# Designing a minibinder against DNA polymerase III subunit chi

The target was DNA polymerase III subunit chi from Comamonas.

Target sequence: MPSIAFHFNAPDKLDYACRFIRKALRHDARVTVVAPMDRLRALSGRLWKFAGHEFLAHAVYGDDAQLFALAPVHLVEQAMHSSYHEVLLHLGEYMPEGLEAFDRVVEVVSSFDEEDRAQARQRWRAYQQAGYQIERFDLVLKEGPSA

Starting binder sequence: QPELDFLKLFFRQFGPGQNPELEPYYEKAKKGELTDEDAEKIIEIVKKNYPKAAKNFLKYYEKAKKAGKKQ

The predicted pose of the binder on its target:
């Protein structure tokens, strides 16, 4: 079963996702990002511009199958479309299906968007009901698993 | 050759019109006509003009190259 990590109080979820992906790529990890297509397109645009000159290689499912097979980061609407099972970065509304195949699931919660925060509480409850172990990280306070 | 196909991802970031030295290679990449000599020239241009991108680019280019040698 995957470990679930909730990162609370992100002032910009897409910026956090870019920084997470950059760090993951530096450690030779492969990343599956699950979100609605509109958010995936926004993230893709941010990734190509992130830090100006860094090449953060990624591919969106459905665009080009050869490039998708070669990219270390998969942007998908459903986890089942990715063969990478190391880490699932979740930027969607609902608990993702197929998360059981992953080693880790990373959740990001807005510091300001109340709808996002309410949706995150619903996902937290769903993870608890399914029996997952959940760790909390406060991005403002940088405290360890807690409380 | 998967490493030559991987160069298409680089051109997603640096599309046509952004760097004159890369422009001749963009059309060859779209046609699947890049050669090993082209790749060497592209790598040199990337190292010269985009040093931060070169680090990540070369890492994944070499990984693709190793995967292509599995036969």
């Amino acid at each position: 079963m995957p470990s679930i990590a909730f990162h609370f109080n992100a002032p910009d979820k897409l910026d956090y996702a870019c920084r997470f992906i950059r760090k993951a790529l530096r450690h030779d990890a492969r990343v599956t990002v699950v979100a609605p297509m509109d958010r995936l397109r926004a993230l893709s645009g941010r990734l190509w511009k992130f830090a100006g000159h860094e090449f953060l290689a990624h591919a969106v499912y459905g665009d080009d199958a050869q490039l998708f097979a070669l990219a270390p980061v998969h942007l998908v609407e459903q986890a089942m479309h990715s063969s990478y099972h190391e880490v699932l970065l979740h930027l969607g509304e609902y608990m993702p299906e197929g998360l059981e195949a992953f080693d880790r699931v990373v959740e990001v919660v807005s510091s300001f968007d109340e709808e996002d925060r309410a949706q995150a509480r619903q996902r937290w409850r769903a993870y608890q009901q399914a029996g997952y172990q959940i760790e909390r990280f406060d991005l403002v306070l940088k405290e360890g698993p807690s409380a | 050759q998967p490493e030559l196909d991987f160069l298409k991802l680089f051109f997603r970031q640096f599309g046509p019109g952004q760097n004159p030295e890369l422009e001749p290679y963009y059309e060859k990449a779209k046609k699947g006509e890049l050669t090993d000599e082209d790749a060497e020239k592209i790598i040199e241009i990337v190292k010269k003009n985009y040093p931060k991108a070169a680090k990540n680019f070369l890492k994944y280019y070499e990984k693709a190259k190793k995967a292509g040698k599995k036969q």

All structures and binding outcomes here were predicted by computation, and none was measured.

## 1. Binder Leu9 and Gln13

Due to isoleucine in place of Leu9 and leucine in place of Gln13, the predicted interaction was undermined. From helix 1, Leu9 had rested against target Leu67 and Ala71, while Gln13 had met target Trp48 and Phe55 and hydrogen-bonded to the Glu54 backbone. The mutant could not be placed reliably on the target, and neither mutation could be blamed alone.

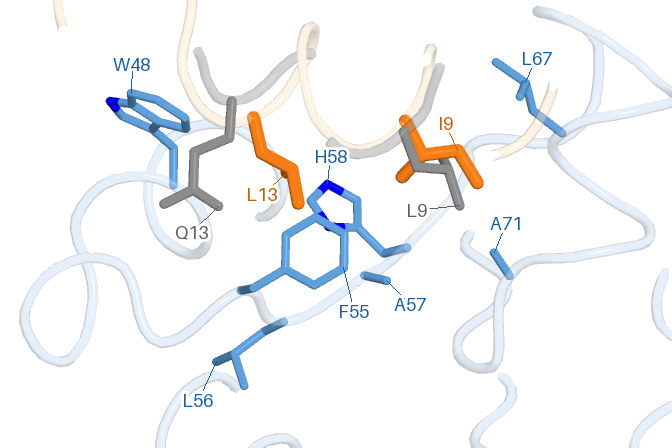
Isoleucine in place of Leu9 and leucine in place of Gln13, with old side chains gray, new ones orange, and target residues including Trp48, Phe55 and Leu67 blue. Only one of the repeated predictions is pictured each time, with dashes for its possible hydrogen bonds; the description keeps to bonds found in a majority of the models.

## 2. Binder Phe10

The model suggested that valine in place of Phe10 left affinity higher than before, and the mutation was kept. The helix 1 ring had pressed against target Phe55, which valine only grazed. Binder Lys8 gained a salt bridge to target Asp64, while binder Lys52 left target His53. The smaller side chain may have relieved crowding.

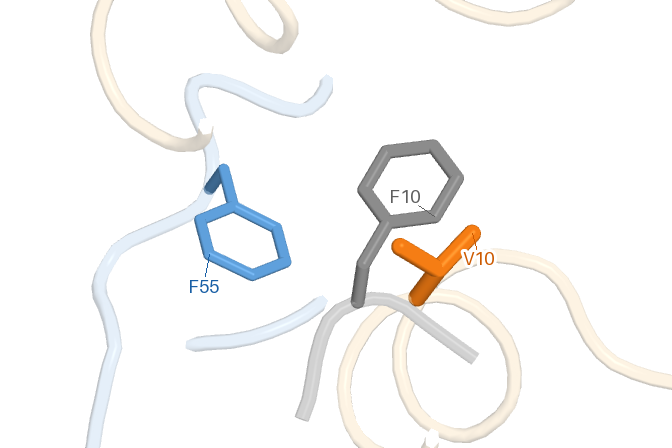
Valine in place of Phe10, beside target Phe55.

## 3. Binder Phe6

The mutant with tyrosine in place of Phe6 was predicted to bind about as well as the best design so far, and was not adopted. Either ring reached from helix 1 to target Phe55 and Leu70, so the added hydroxyl apparently mattered little.

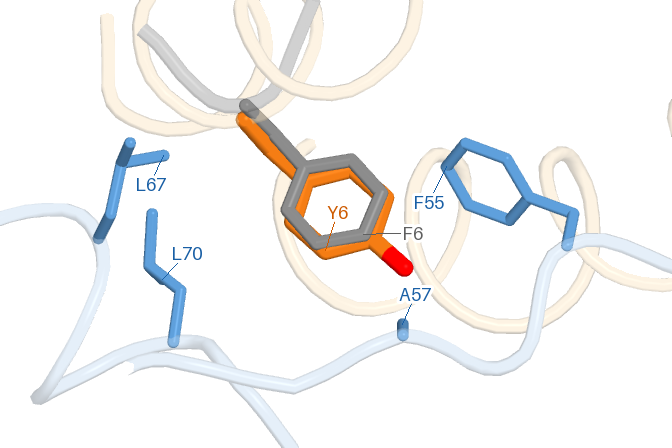
Tyrosine in place of Phe6, with target Phe55, Ala57, Leu67 and Leu70.

## 4. Binder Tyr60

With lysine in place of Tyr60, computed binding came out far weaker than for the best design so far. Tyr60, in helix 4, had lain against target Pro72, and the mutant had no dependable binding arrangement. Aromatic rings stack well on proline, a fit that a flexible, charged chain probably could not reproduce.

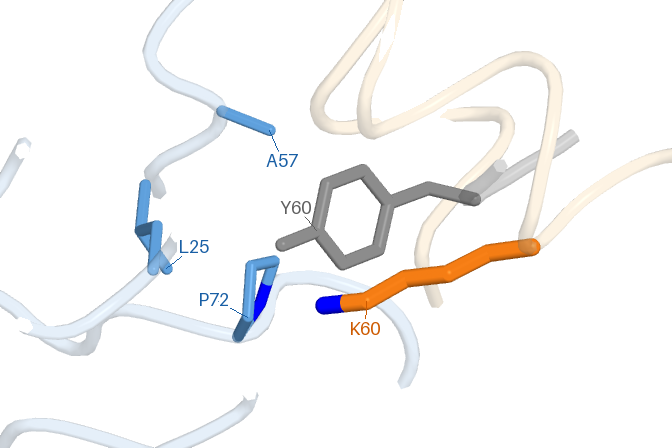
Lysine in place of Tyr60, laid onto the earlier design's pose, with target Leu25, Ala57 and Pro72.

## 5. Binder Phe57

Valine in place of Phe57 was flagged by the prediction as probably tighter than the best design so far, and was carried forward. This helix 4 position still contacted target Phe55. Binder Lys52 now met target Gly52, and binder Lys63 recovered its starting salt bridge with target Asp28. Less bulk may have let the helix settle more favorably.

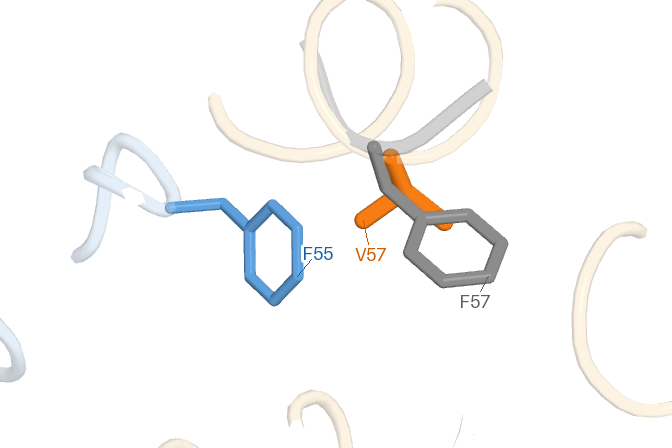
Valine in place of Phe57, beside target Phe55.

## 6. Binder Phe6

If tryptophan went in place of Phe6, the best design so far was expected to remain much the better binder. Tryptophan kept the contacts with target Phe55, Ala57 and Leu70 and added Ala71. Binder Tyr60 reached target Ala57, but binder Lys59 lost its hydrogen bond to the target's Leu25 backbone. The larger ring may have shifted the binder, touching more while fitting less well.

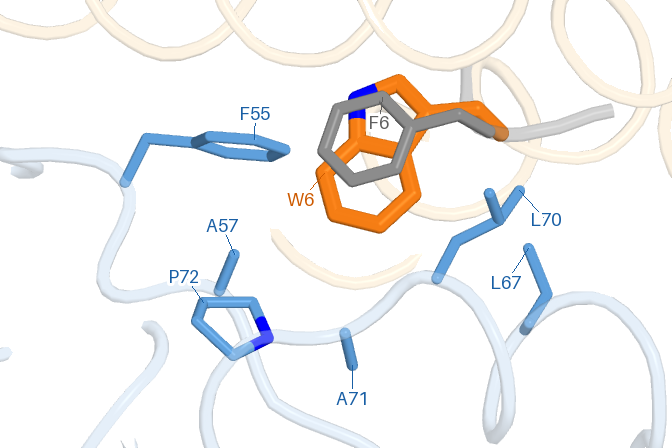
Tryptophan in place of Phe6, with target residues including Phe55, Ala57, Leu70 and Ala71.

## 7. Binder Phe6

Due to arginine in place of Phe6, the modelled interaction was severely undermined. No trustworthy complex emerged. Phenylalanine had sat among target Phe55, Ala57 and Leu70, whose nonpolar side chains presumably offered nothing to compensate a charge.

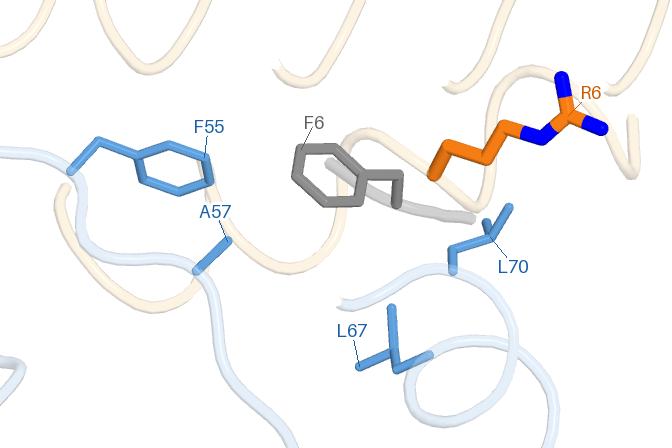
Arginine in place of Phe6, with target Phe55, Ala57, Leu67 and Leu70.

## 8. Binder Leu9

The model suggested that isoleucine in place of Leu9, now on its own, left affinity far lower than before. Isoleucine retained target Trp48 and Phe55 but lost Leu67. It has the same volume as leucine but branches nearer the backbone, which probably gave it the wrong shape to span this patch.

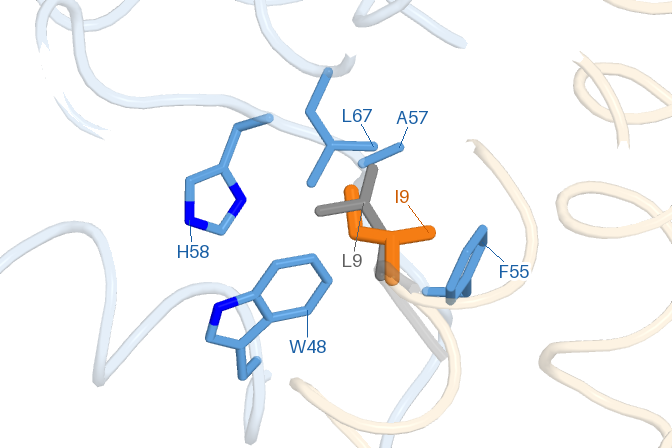
Isoleucine in place of Leu9, with target residues including Trp48, Phe55 and Leu67.

## 9. Binder Ala53

The mutant with arginine in place of Ala53 was predicted to be a much worse binder than the best design so far. Alanine, in helix 4, had only brushed target His53, Glu54 and Phe55, and the mutant's placement was uncertain. A long, charged side chain may have been hard to accommodate beside this target loop.

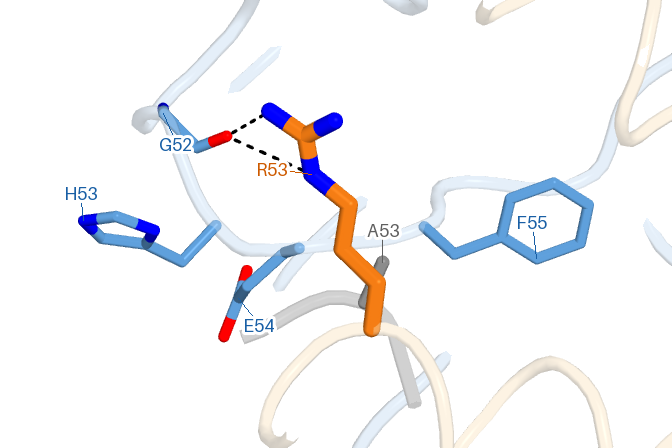
Arginine in place of Ala53, with target Gly52, His53, Glu54 and Phe55.

## 10. Binder Val10

With isoleucine in place of Val10, predicted binding came out weaker than for the best design so far. Both residues leaned on target Phe55, so the contacts did not explain the loss. Since valine had also beaten phenylalanine, the position seemed to prefer a small side chain.

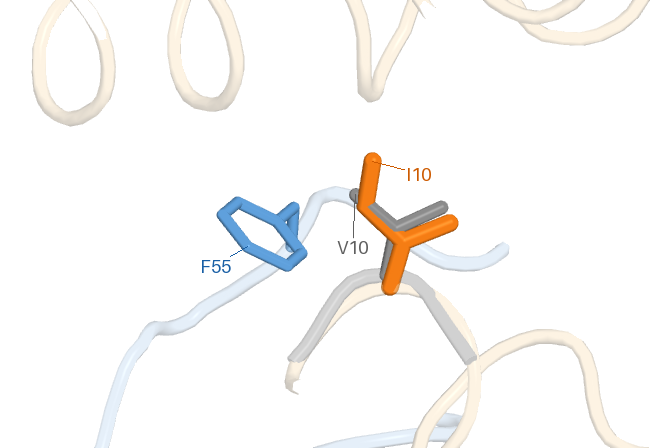
Isoleucine in place of Val10, beside target Phe55.

## 11. Binder Ala53

Leucine in place of Ala53 was flagged by the model as probably far looser than the best design so far. Alanine's light touch on target His53, Glu54 and Phe55 gave way to an unresolved binding mode. Leucine is uncharged, so bulk alone seemed costly here, at least with the surrounding residues unchanged.

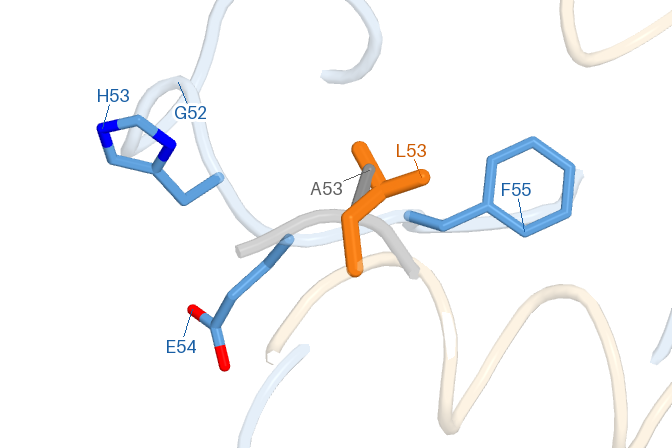
Leucine in place of Ala53, with target Gly52, His53, Glu54 and Phe55.

## 12. Binder Leu9

Once phenylalanine went in place of Leu9, the best design so far was outperformed in the prediction, and this mutant succeeded it. The ring kept leucine's contacts with target Trp48, Phe55 and Leu67 and added Ala57 and Ala71. It probably filled this hydrophobic patch more completely.

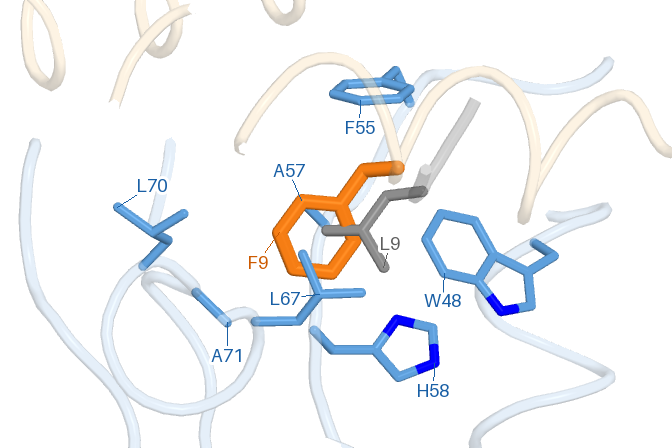
Phenylalanine in place of Leu9, with target residues including Trp48, Phe55, Ala57, Leu67 and Ala71.

## 13. Binder Phe6 and Lys52

Due to tryptophan in place of Phe6 and alanine in place of Lys52, the computed interaction was weakened. Tryptophan added target Pro72 to Phe55, Ala57 and Leu70. In helix 4, lysine had rested on target Gly52, whereas alanine merely skimmed Gly52, His53 and Glu54. Binder Lys63 also lost its salt bridge with target Asp28. The result agreed with the earlier tryptophan mutant, although the two mutations' shares could not be separated.

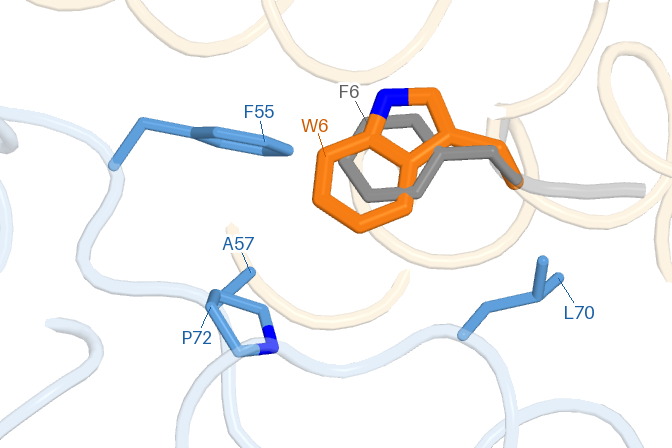
Tryptophan in place of Phe6, with target Phe55, Ala57, Leu70 and Pro72.

## 14. Binder Asn56

The model suggested that leucine in place of Asn56 left affinity far lower than before. From helix 4, asparagine had lain against target Phe55 and hydrogen-bonded to its backbone. Leucine is similar in size, but its side chain cannot form that bond, which may explain why no convincing complex was found.

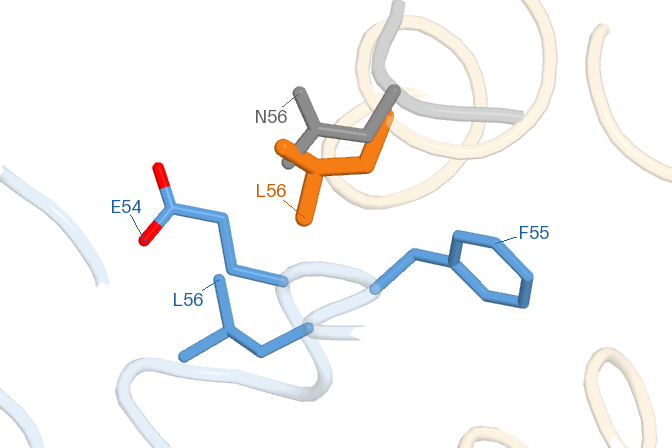
Leucine in place of Asn56, laid onto the earlier design's pose, with target Glu54, Phe55 and Leu56.

## 15. Binder Asp5 and Phe9

The mutant with isoleucine in place of Asp5 and methionine in place of Phe9 was predicted to be a better binder than the best design so far, and both mutations were kept. In helix 1, isoleucine gave up aspartate's hydrogen bond to target Gln66 but still touched it, and also reached target Leu70. Methionine met the same target residues as phenylalanine.

Elsewhere, binder Pro2 gained contact with target Leu70, binder Tyr60 met target Ala57, and binder Lys8 paired again with target Asp64. Binder Phe6 and Val10 lost their packing against target Ala57 and Phe55, respectively. Better nonpolar cover of Leu70 or methionine's flexibility may have helped, but neither mutation was tested alone.

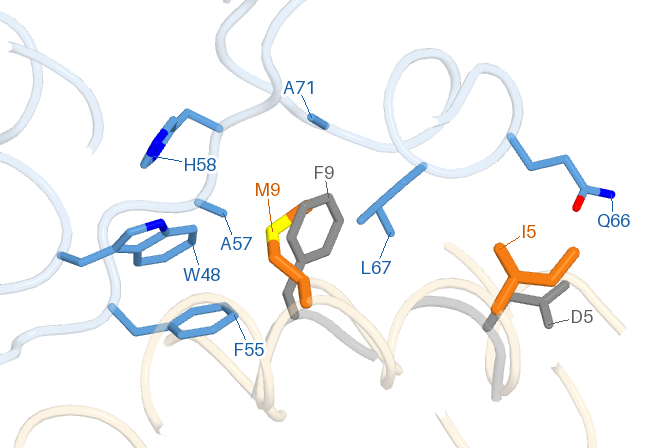
Isoleucine in place of Asp5 and methionine in place of Phe9, with target residues including Trp48, Phe55, Gln66 and Leu67.

## 16. Binder Pro2 and Ala53

With valine in place of Pro2 and lysine in place of Ala53, modelled binding came out far weaker than for the best design so far. Proline, early in helix 1, had touched target Leu70, and alanine had grazed the target loop from His53 to Phe55. The mutant could not be positioned with confidence. Crowding by lysine would fit the earlier results at position 53, though losing proline may also have mattered.

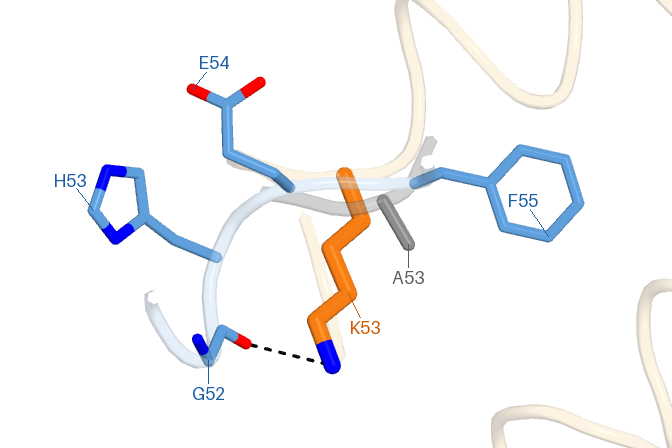
Lysine in place of Ala53, with target Gly52, His53, Glu54 and Phe55.

## 17. Binder Gln13 and Ala53

Valine in place of Gln13, together with leucine in place of Ala53, was flagged by the prediction as probably looser than the best design so far. Valine still touched target Trp48 and Phe55, but lost glutamine's contact with target His53 and its hydrogen bonds to the Trp48 and His53 backbones. Leucine settled against target Phe55, as did binder Tyr60. Binder Phe6 regained target Ala57, while binder Lys52 left target Gly52. Leucine could thus be accommodated in this setting, but the added packing perhaps failed to repay the lost hydrogen bonds.

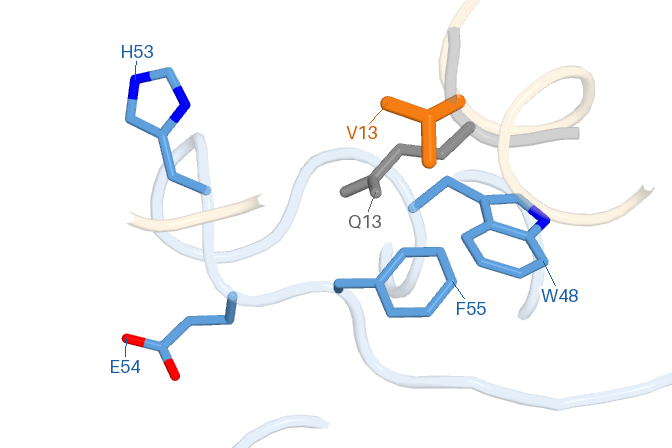
Valine in place of Gln13, with target Trp48, His53, Glu54 and Phe55.

## What the predictions favored

The best design overall was mutant 15, which had a confidently modelled interface and was predicted to bind far better than the start. It carried isoleucine in place of Asp5, methionine in place of Leu9, and valine in place of both Phe10 and Phe57.

Final binder sequence: QPELIFLKMVFRQFGPGQNPELEPYYEKAKKGELTDEDAEKIIEIVKKNYPKAAKNVLKYYEKAKKAGKKQ

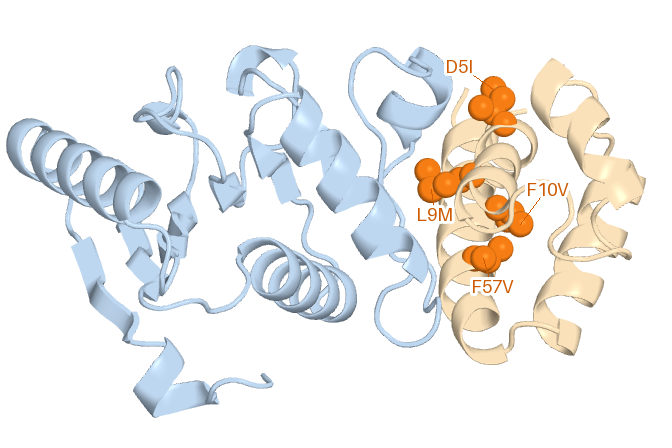
The whole final complex, with the target pale blue, the binder pale orange, and side chains that differ from the start as orange spheres.

The predictions favored nonpolar cover from helix 1 over target Trp48, Phe55, Leu67 and Leu70. Binder position 9 did best with phenylalanine, or with methionine when paired with isoleucine at position 5. Position 6 suited phenylalanine or tyrosine, whereas positions 10 and 57, beside target Phe55, preferred the smaller valine.

Around this core, the favored design used the amides of binder Gln13 and Asn56 to hydrogen-bond to the target backbone, and set the ring of binder Tyr60 against target Pro72. Binder Lys59 and Lys63 paired with target Asp28, and binder Lys8 with target Asp64, although these lysines were never varied.

On the binder, the predictions argued against tryptophan or arginine at position 6, isoleucine at 9 or 10, leucine at 56, lysine at 60, and bulky replacements for Ala53. Nonpolar replacements for Gln13 also looked unfavorable, though they were tried only alongside other mutations.